# Mutating a minibinder against a MarR-type protein

The site studied here posed the problem of covering greasy patches without stranding the charges around them. Its helices presented leucine, alanine and phenylalanine side chains among arginines, glutamates and a lysine. It belonged to an HTH MarR-type domain-containing protein from Actinomycetes, and the sequence used may represent one domain of that protein. All structures and effects on binding were a model's predictions, presumably reasonable but never measured.

Target sequence: MTTGARYDGTLEDGMAHQLRRASQAVNASWQQRSGDLTPPQFAVLHVLGEHGDLDQKTLGSLAAVDRSTLTPLLDRLVARGLITKSTDPHNRRRQLVTLTPAGHERAALGRRQAQETSRWIEELLGPERLATLTLLLKELGDAGRDQQPQ

Starting minibinder, 71 residues: SKEIIKRALEEALDNPEFYFFLFSVPGNPKLMEPLIEVLKGRGYSDEQIKRFIELLKEVKPYSEIKKALEQ

Computed backbone of the complex, before any changes:
């Protein structure tokens, strides 16, 4: 624990603060390498490349992008020609999101840029600490998913 | 230790959300050796493993990389 001057003293608050700082550092490293694609935009392209066409709700869940952020983000990706959106004619509330060929190419570039960010983290922490951190973050993320309404 | 690395590699192999960890492997012997050991432990041939690593170096989609192990 640090001095008592920074926050209310709960361990959870300290961890949450450091998690936010770590996320900001990783995002800054990513943004330096990928100036034309934000991390959540890449997450969307990546998820579509891995899972194929997805409805908007499933896409947001898998990409860890909340609903209010996702819609304008998708509109920007459509405008860039990286995805298309279509409405299921049998369910007008269901929108399907599909990568275009340009979207697949940009996702491939993004994967290489993510690899560079991953190498930076691995050089900083070493492979064992990186592996440990990755597994702990997965455990925390999975527990949060179980607590969210479907 | 080496066991935690193998556990993370197995999770990355089984979960597309975490396969980016695999892209740290090419060019890193401390990660490459455990990856090869994991793949051999799963029964894959030397040829399947070589193709898998080749596709990792080319940064192919995981669905395509995974097919190297299914053939």
């Amino acid at each position: 624990m640090t001095t008592g001057a920074r926050y209310d003293g709960t361990l959870e608050d300290g961890m949450a603060h450091q998690l936010r700082r770590a996320s900001q550092a990783v995002n800054a490293s990513w943004q330096q390498r990928s100036g034309d694609l934000t991390p959540p935009q890449f997450a969307v392209l990546h998820v579509l490349g891995e899972h194929g066409d997805l409805d908007q709700k499933t896409l947001g869940s898998l990409a860890a992008v909340d609903r209010s952020t996702l819609t304008p983000l998708l509109d920007r990706l459509v405008a860039r020609g990286l995805i298309t959106k279509s409405t299921d004619p049998h369910n007008r509330r269901r929108q399907l999101v599909t990568l275009t060929p340009a979207g697949h190419e940009r996702a491939a570039l993004g994967r290489r840029q993510a690899q560079e960010t991953s190498r930076w983290i691995e050089e900083l922490l070493g492979p064992e600490r990186l592996a440990t951190l990755t597994l702990l973050l997965k455990e925390l993320g999975d527990a949060g998913r179980d607590q969210q309404p479907q | 230790s080496k066991e935690i690395i193998k556990r993370a590699l197995e999770e990355a192999l089984d979960n597309p959300e975490f396969y980016f960890f695999l892209f740290s492997v090419p060019g890193n012997p401390k990660l490459m050796e455990p990856l090869i050991e994991v793949l051999k432990g799963r029964g894959y041939s030397d040829e399947q493993i070589k193709r898998f690593i080749e596709l990792l170096k080319e940064v192919k989609p995981y669905s395509e990389i995974k097919k190297a192990l299914e053939q």

In the starting model, the binder's first helix lay along the target surface from P127 to K138. Its second helix reached target F42, H46 and the stretch from R111 to S118, as well as L130 and A131, while residues near its C-terminus met target E50, R111 and R112. Every mutation was made in the binder, and each mutant was built from and compared with the incumbent, the best design up to that point.

## F20Y

Binder F20, in the second helix, rested against target F42, H46, R111 and A114. With F20Y, the binder was expected to hold the target about as avidly as the incumbent did. The tyrosine stayed against F42, H46 and A114, added a hydrogen bond to H46 and lost touch with R111. The added hydroxyl was apparently tolerated without net benefit, and F20 was retained.

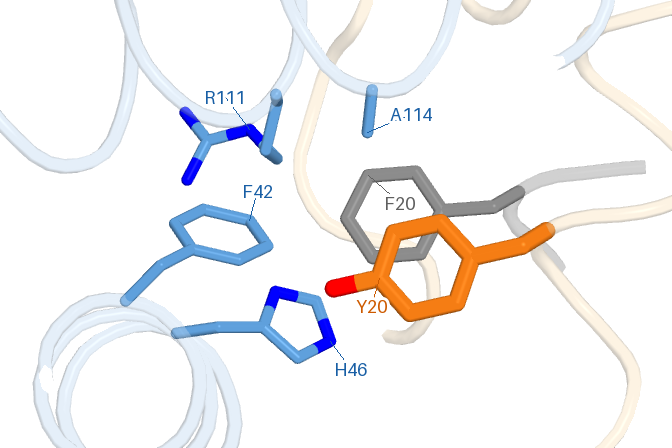
F20Y beside target F42, H46, R111 and A114, with the old side chain in gray, the new one in orange and target residues in blue. In every panel, a dashed line is a polar contact in that particular model; only those that persist from model to model count as bonds in the text.

## E11K

Binder E11, in the first helix, lay against target K138 and formed a salt bridge with it. E11K amounted to a predicted setback. The mutant could not be placed on the target with confidence, so its contacts were unknown. Exchanging an attractive charge pair for neighboring lysines may have mattered in this background, although no structure supported that inference. The starting design remained the incumbent.

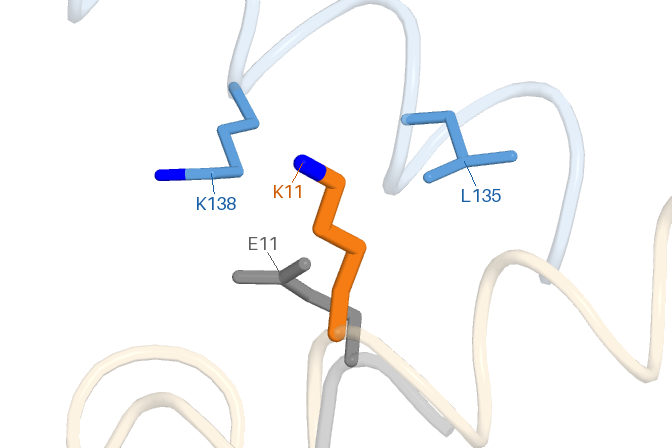
E11K with target L135 and K138.

## E17S and F18M

Both positions lay in the loop before the second helix, where binder E17 only grazed target L62 and R145, and F18 leaned on target K138. Together, E17S and F18M improved predicted binding by a large margin. S17 made only glancing contact with K138, but M18 settled against target T134, L135 and K138, and binder N15 also came to touch K138. A flexible methionine may have followed this helical surface better than a rigid ring, but the serine could equally have helped by reshaping the loop or removing a charge. Neither mutation was tested alone, and both were carried forward in the new incumbent.

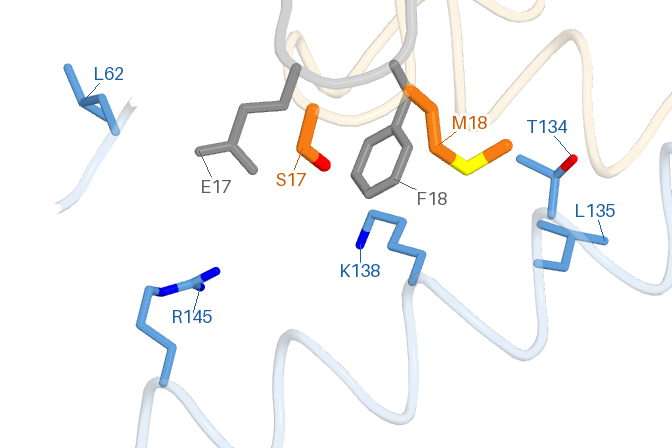
E17S and F18M with target L62, T134, L135, K138 and R145.

## F20T and F21H

In the incumbent's second helix, F20 touched target F42, H46, R111 and A114, while F21 covered target L130, A131 and T134. For F20T with F21H, the prediction was far worse binding. T20 merely brushed target S118, and H21 kept only L130. Binder M18 also came away from target T134 and L135, although I4 gained contact with target A131. Smaller, more polar side chains probably left hydrophobic surface poorly covered, but the loss could not be divided between them. The pair was discarded.

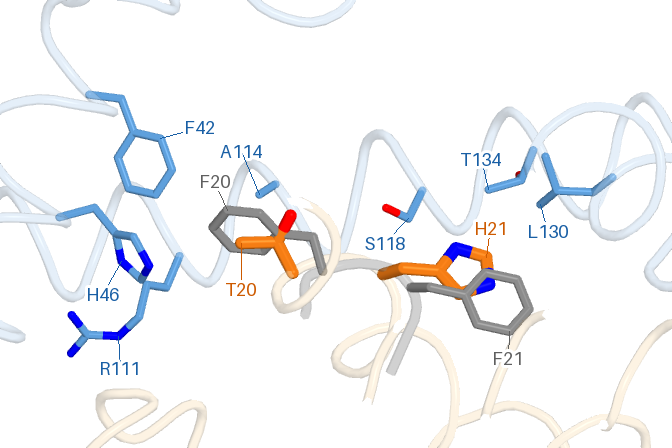
F20T and F21H with target F42, H46, R111, A114, S118, L130 and T134.

## I4L and I5T

Near the start of the first helix, binder I4 lay against target E128, T132 and L135, and I5 against target P127 and E128. Relative to the incumbent, the mutant carrying I4L and I5T was predicted to bind far worse. L4 only skimmed T132 and L135, T5 only skimmed E128 and A131, and binder A8 lost L135. Binder R7 gained a salt bridge to target E139 and N28 reached P127, evidently without compensating. Altered branching at one position and lost hydrophobic bulk at the other may have unseated the helix. Both isoleucines were kept.

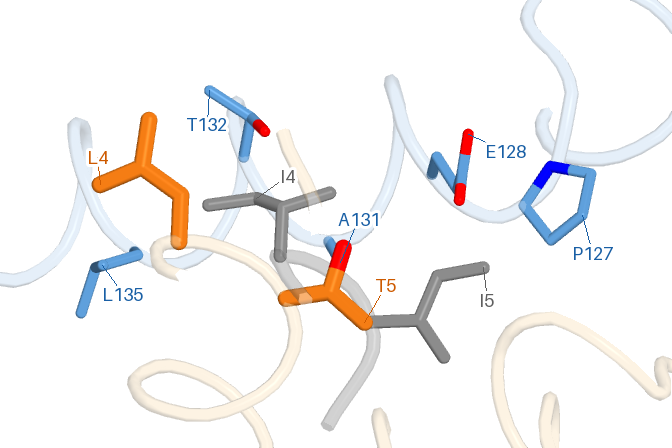
I4L and I5T with target P127, E128, A131, T132 and L135.

## F23L

Binder F23, in the second helix, lay against target Q115 and hydrogen-bonded to it through the backbone. The predicted consequence of F23L for complex formation was a gain. Leucine preserved both interactions, and binder Y19 acquired a contact with target R111. A smaller aliphatic side chain may have let its neighbors settle more closely, although the contacts at position 23 itself did not explain the result. F23L joined E17S and F18M in the incumbent.

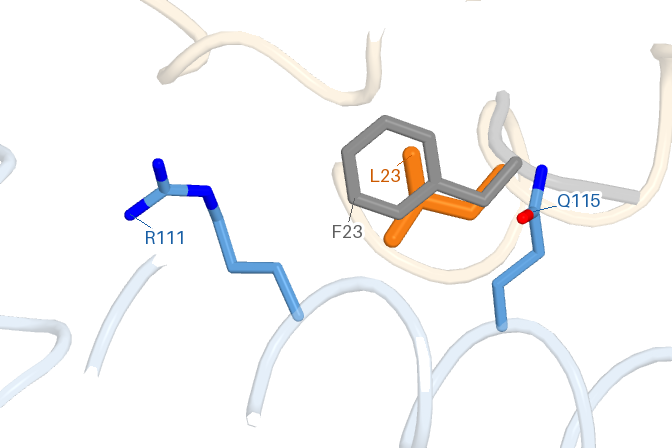
F23L with target R111 and Q115.

## P61Q and Y62N

Binder P61, in the loop before the last helix, rested on target R111, and the backbone of Y62 was hydrogen-bonded to target E50. With P61Q and Y62N, the binder was expected to hold the target far less avidly than the incumbent did. No reliable arrangement of the complex emerged. Proline restricts the backbone and tyrosine can stabilize local packing, so losing either might have disturbed the segment that faced E50. This remained conjecture, and neither mutation was adopted.

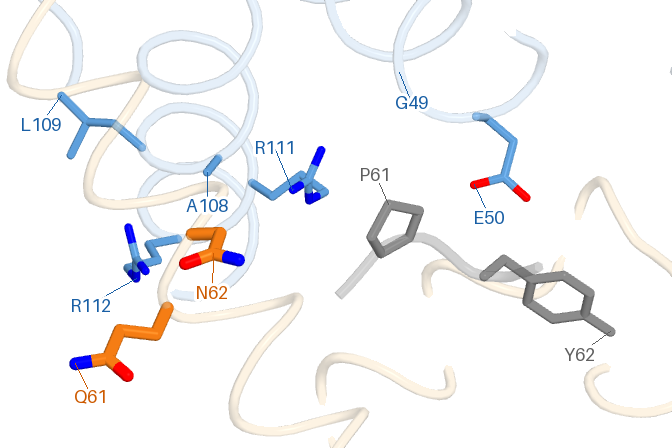
P61Q and Y62N laid onto the earlier design's pose, with target E50, A108, L109, R111 and R112.

## Y19E and N28Y

Binder Y19, in the second helix, contacted target H46 and R111, while N28, in the following loop, hydrogen-bonded to target E122. Y19E with N28Y amounted to a large predicted setback. E19 formed a hydrogen bond to H46 but lost the tyrosine's packing. Y28 lay against target R119 and E122 and bonded to the R119 backbone, giving up the bond to E122. Elsewhere, binder F20 lost its backbone hydrogen bond to target S118, and L23 no longer pressed against Q115. Either mutation might have displaced the second helix, and the incumbent stood.

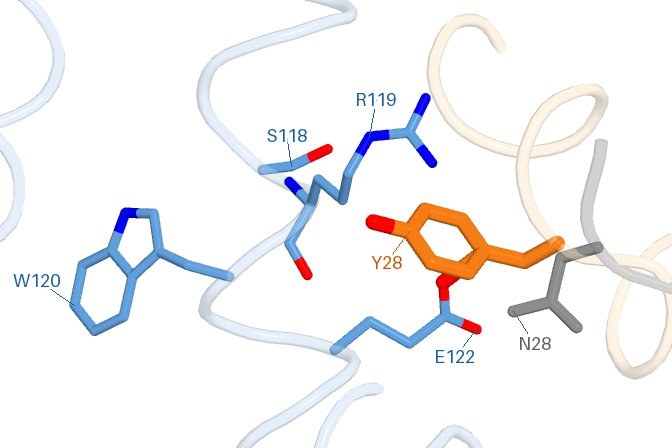
N28Y with target S118, R119, W120 and E122.

## E11K in the E17S, F18M and F23L background

In this incumbent, binder E11 touched target L135 as well as forming its salt bridge with K138. Here E11K had no appreciable effect on predicted binding. K11 kept L135 but lost K138, and binder M18 slipped off L135. The same mutation had been unfavorable in the starting design, which suggested that the salt bridge mattered less once the intervening mutations had improved the modelled interface. E11 was retained.

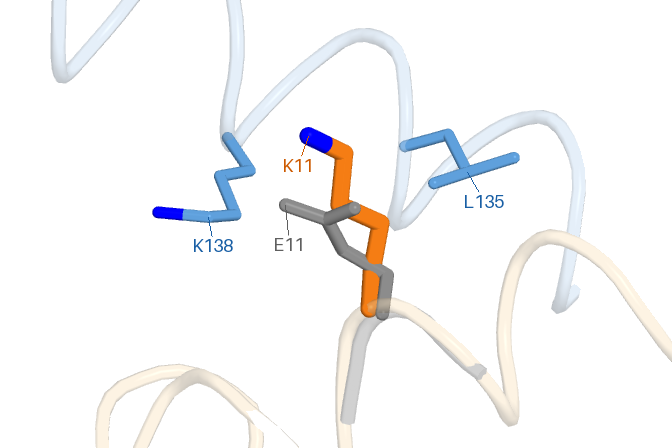
E11K in this background, with target L135 and K138.

## K30E

Binder K30, in the third helix, lay against target P127. For K30E, the prediction was essentially no difference in binding. The glutamate touched the same proline. That contact presumably relied on the methylene groups common to both side chains rather than on the terminal charge. The lysine stayed.

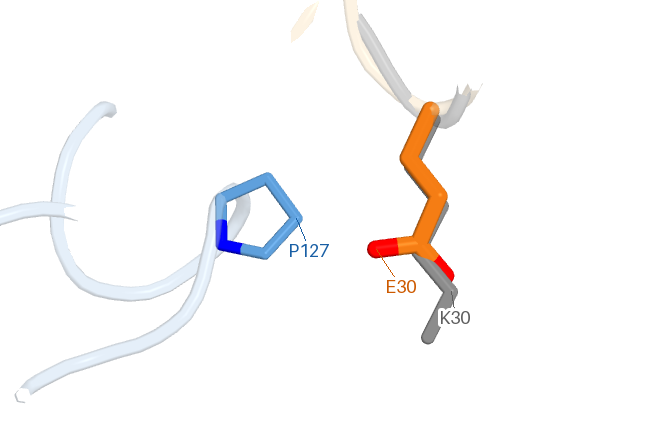
K30E with target P127.

## F20L

Binder F20 now contacted target F42, H46 and A114, and its backbone bonded to target S118. Relative to the incumbent, F20L was predicted to bind about the same. Leucine kept the backbone bond but lost the side-chain contacts. Taken with F20Y, this implied that the packing at this position contributed less than its extent suggested. The mutation was not carried forward.

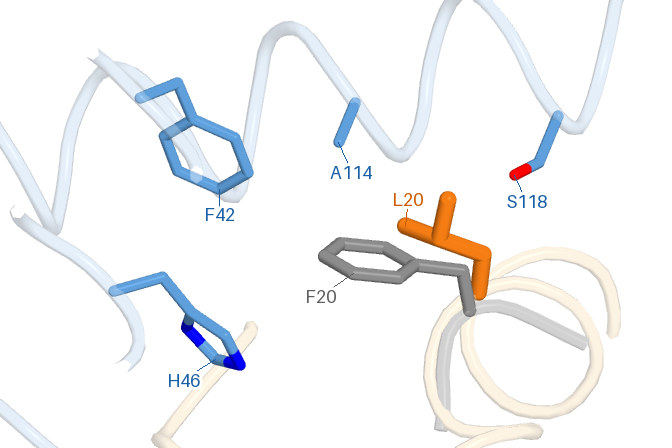
F20L with target F42, H46, A114 and S118.

## I5Y

Binder I5 sat against target P127 and E128. The predicted consequence of I5Y for complex formation was a loss. The tyrosine reached only P127, and binder K30 lost its own contact with that proline. A long aromatic side chain probably fitted poorly where the binder's first and third helices converged on the target. The incumbent was unchanged.

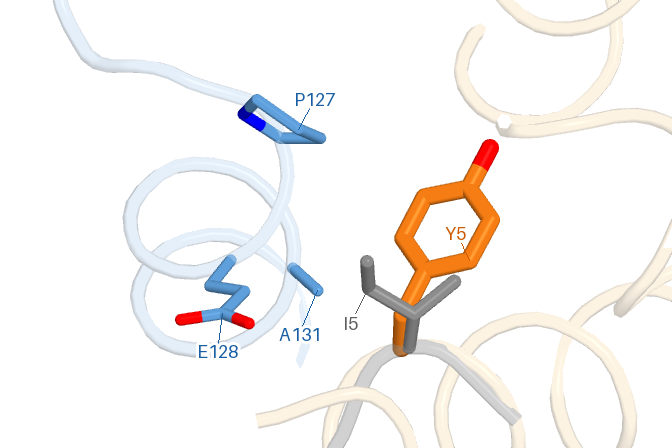
I5Y with target P127, E128 and A131.

## L23I

Binder L23 touched target Q115 with its side chain and bonded to it through the backbone. With L23I, the binder was expected to hold the target about as avidly as the incumbent did. Isoleucine reproduced both interactions. Since leucine had outperformed phenylalanine, moderate aliphatic bulk seemed to matter more here than the position of the branch. L23 was kept.

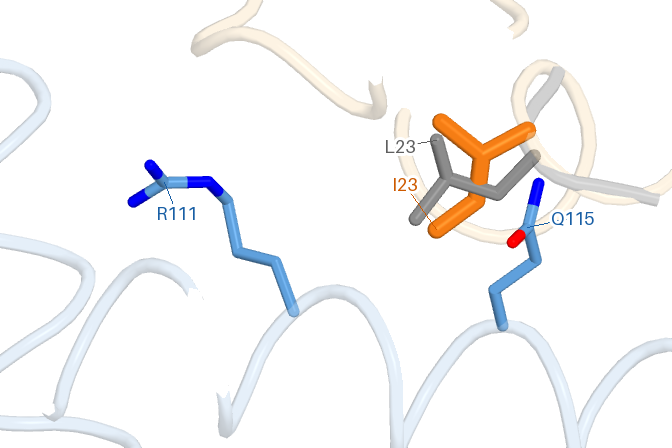
L23I with target R111 and Q115.

## I5L

Binder I5 again provided the contact with target P127 and E128. I5L amounted to a neutral change in predicted binding. Unlike tyrosine, leucine maintained contact with both residues, presumably because it matched isoleucine in size and hydrophobicity. The incumbent kept I5.

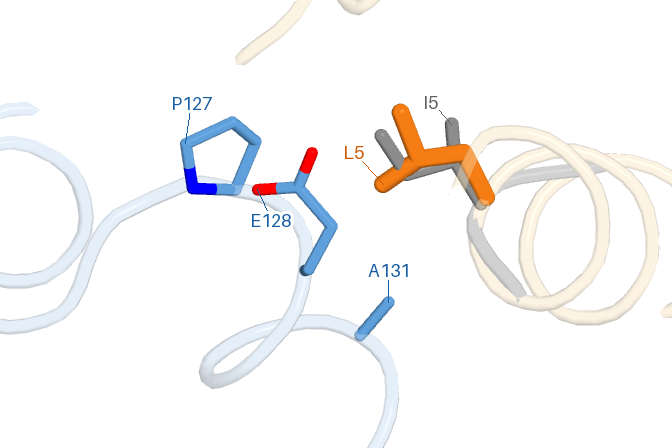
I5L with target P127, E128 and A131.

## F21L

Binder F21 spanned target L130, A131 and T134. F21L weakened predicted binding. Leucine reached only L130, and binder M18 lost target L135. Histidine had shown the same shrunken footprint in the earlier double mutant, suggesting that the full phenyl ring both covered this patch and supported M18. F21 was retained.

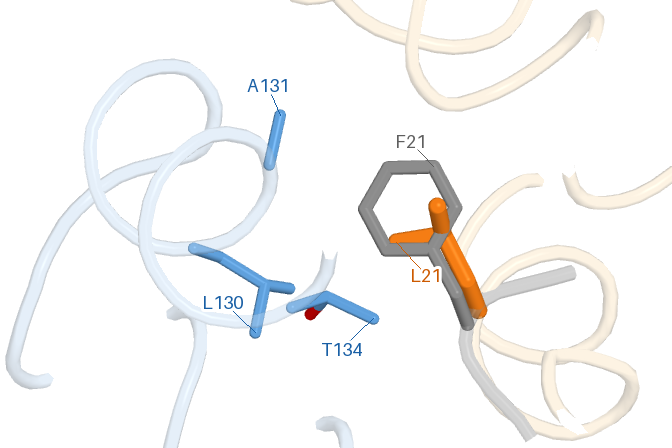
F21L with target L130, A131 and T134.

## V59G

Binder V59, in the loop before the last helix, nestled against target R111 and R112 and formed a backbone hydrogen bond to R111. For V59G, the prediction was worse binding. Glycine kept that bond but had no side chain to lay against the arginines. Binder L23, L56 and Y62 made new contacts with target R111, Q115 and E50, respectively, while the hydrogen bonds from binder F20 to target S118 and from binder S63's side chain to E50 disappeared. Lost packing and a looser loop were plausible causes, and the mutation was dropped.

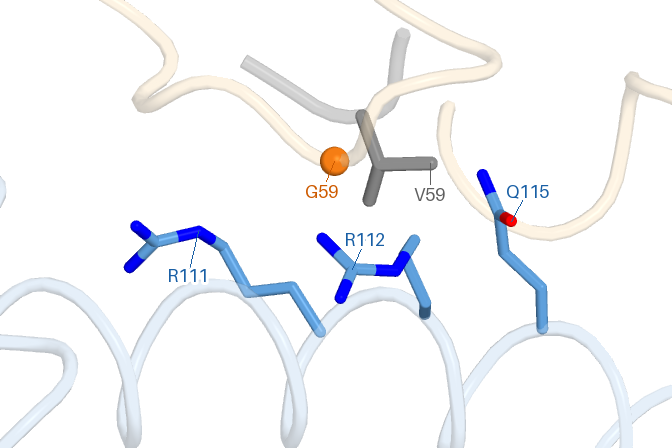
V59G with target R111, R112 and Q115.

## The resulting design

The best design overall carried E17S, F18M and F23L. It was predicted to bind far better than the starting design, and its interface was modelled with confidence.

Final sequence: SKEIIKRALEEALDNPSMYFFLLSVPGNPKLMEPLIEVLKGRGYSDEQIKRFIELLKEVKPYSEIKKALEQ

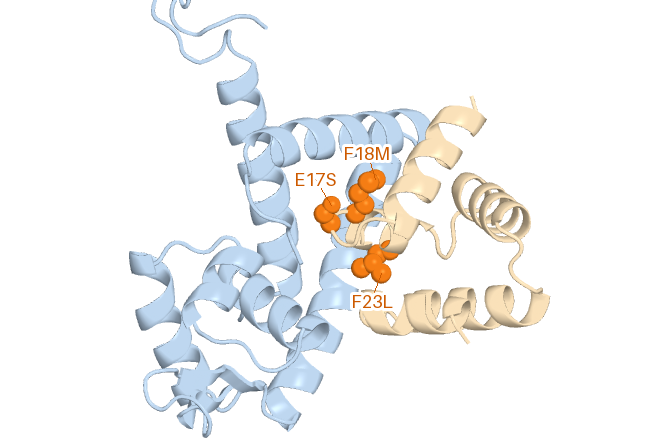
The whole final complex, with the target in pale blue, the binder in pale orange and the side chains that differ from the start as orange spheres.

## What the target wanted from a binder

The predictions favored close hydrophobic coverage of the target surface from P127 to K138. Binder position 21 preferred phenylalanine over leucine, and position 5 suited isoleucine or leucine but not tyrosine. Methionine at 18 was favored together with serine at 17, while isoleucine at 4 was supported only by a double mutant.

Across the rest of the site, the predictions favored leucine or isoleucine at binder position 23, beside target Q115, and valine rather than glycine at 59, against target R111 and R112. They also supported keeping binder Y19 with N28, and P61 with Y62, although these were tested only in pairs. Position 20 accepted phenylalanine, tyrosine or leucine, and position 30 accepted either charge. Glutamate at 11 was the safer choice opposite target K138, though dispensable in the improved background.

The changes to avoid were chiefly those that shrank or made polar the side chains covering the target's hydrophobic patches, or that forced a large ring into a space suited to an aliphatic residue. New hydrogen bonds and salt bridges did not rescue predicted binding in the mutants that had lost this close fit.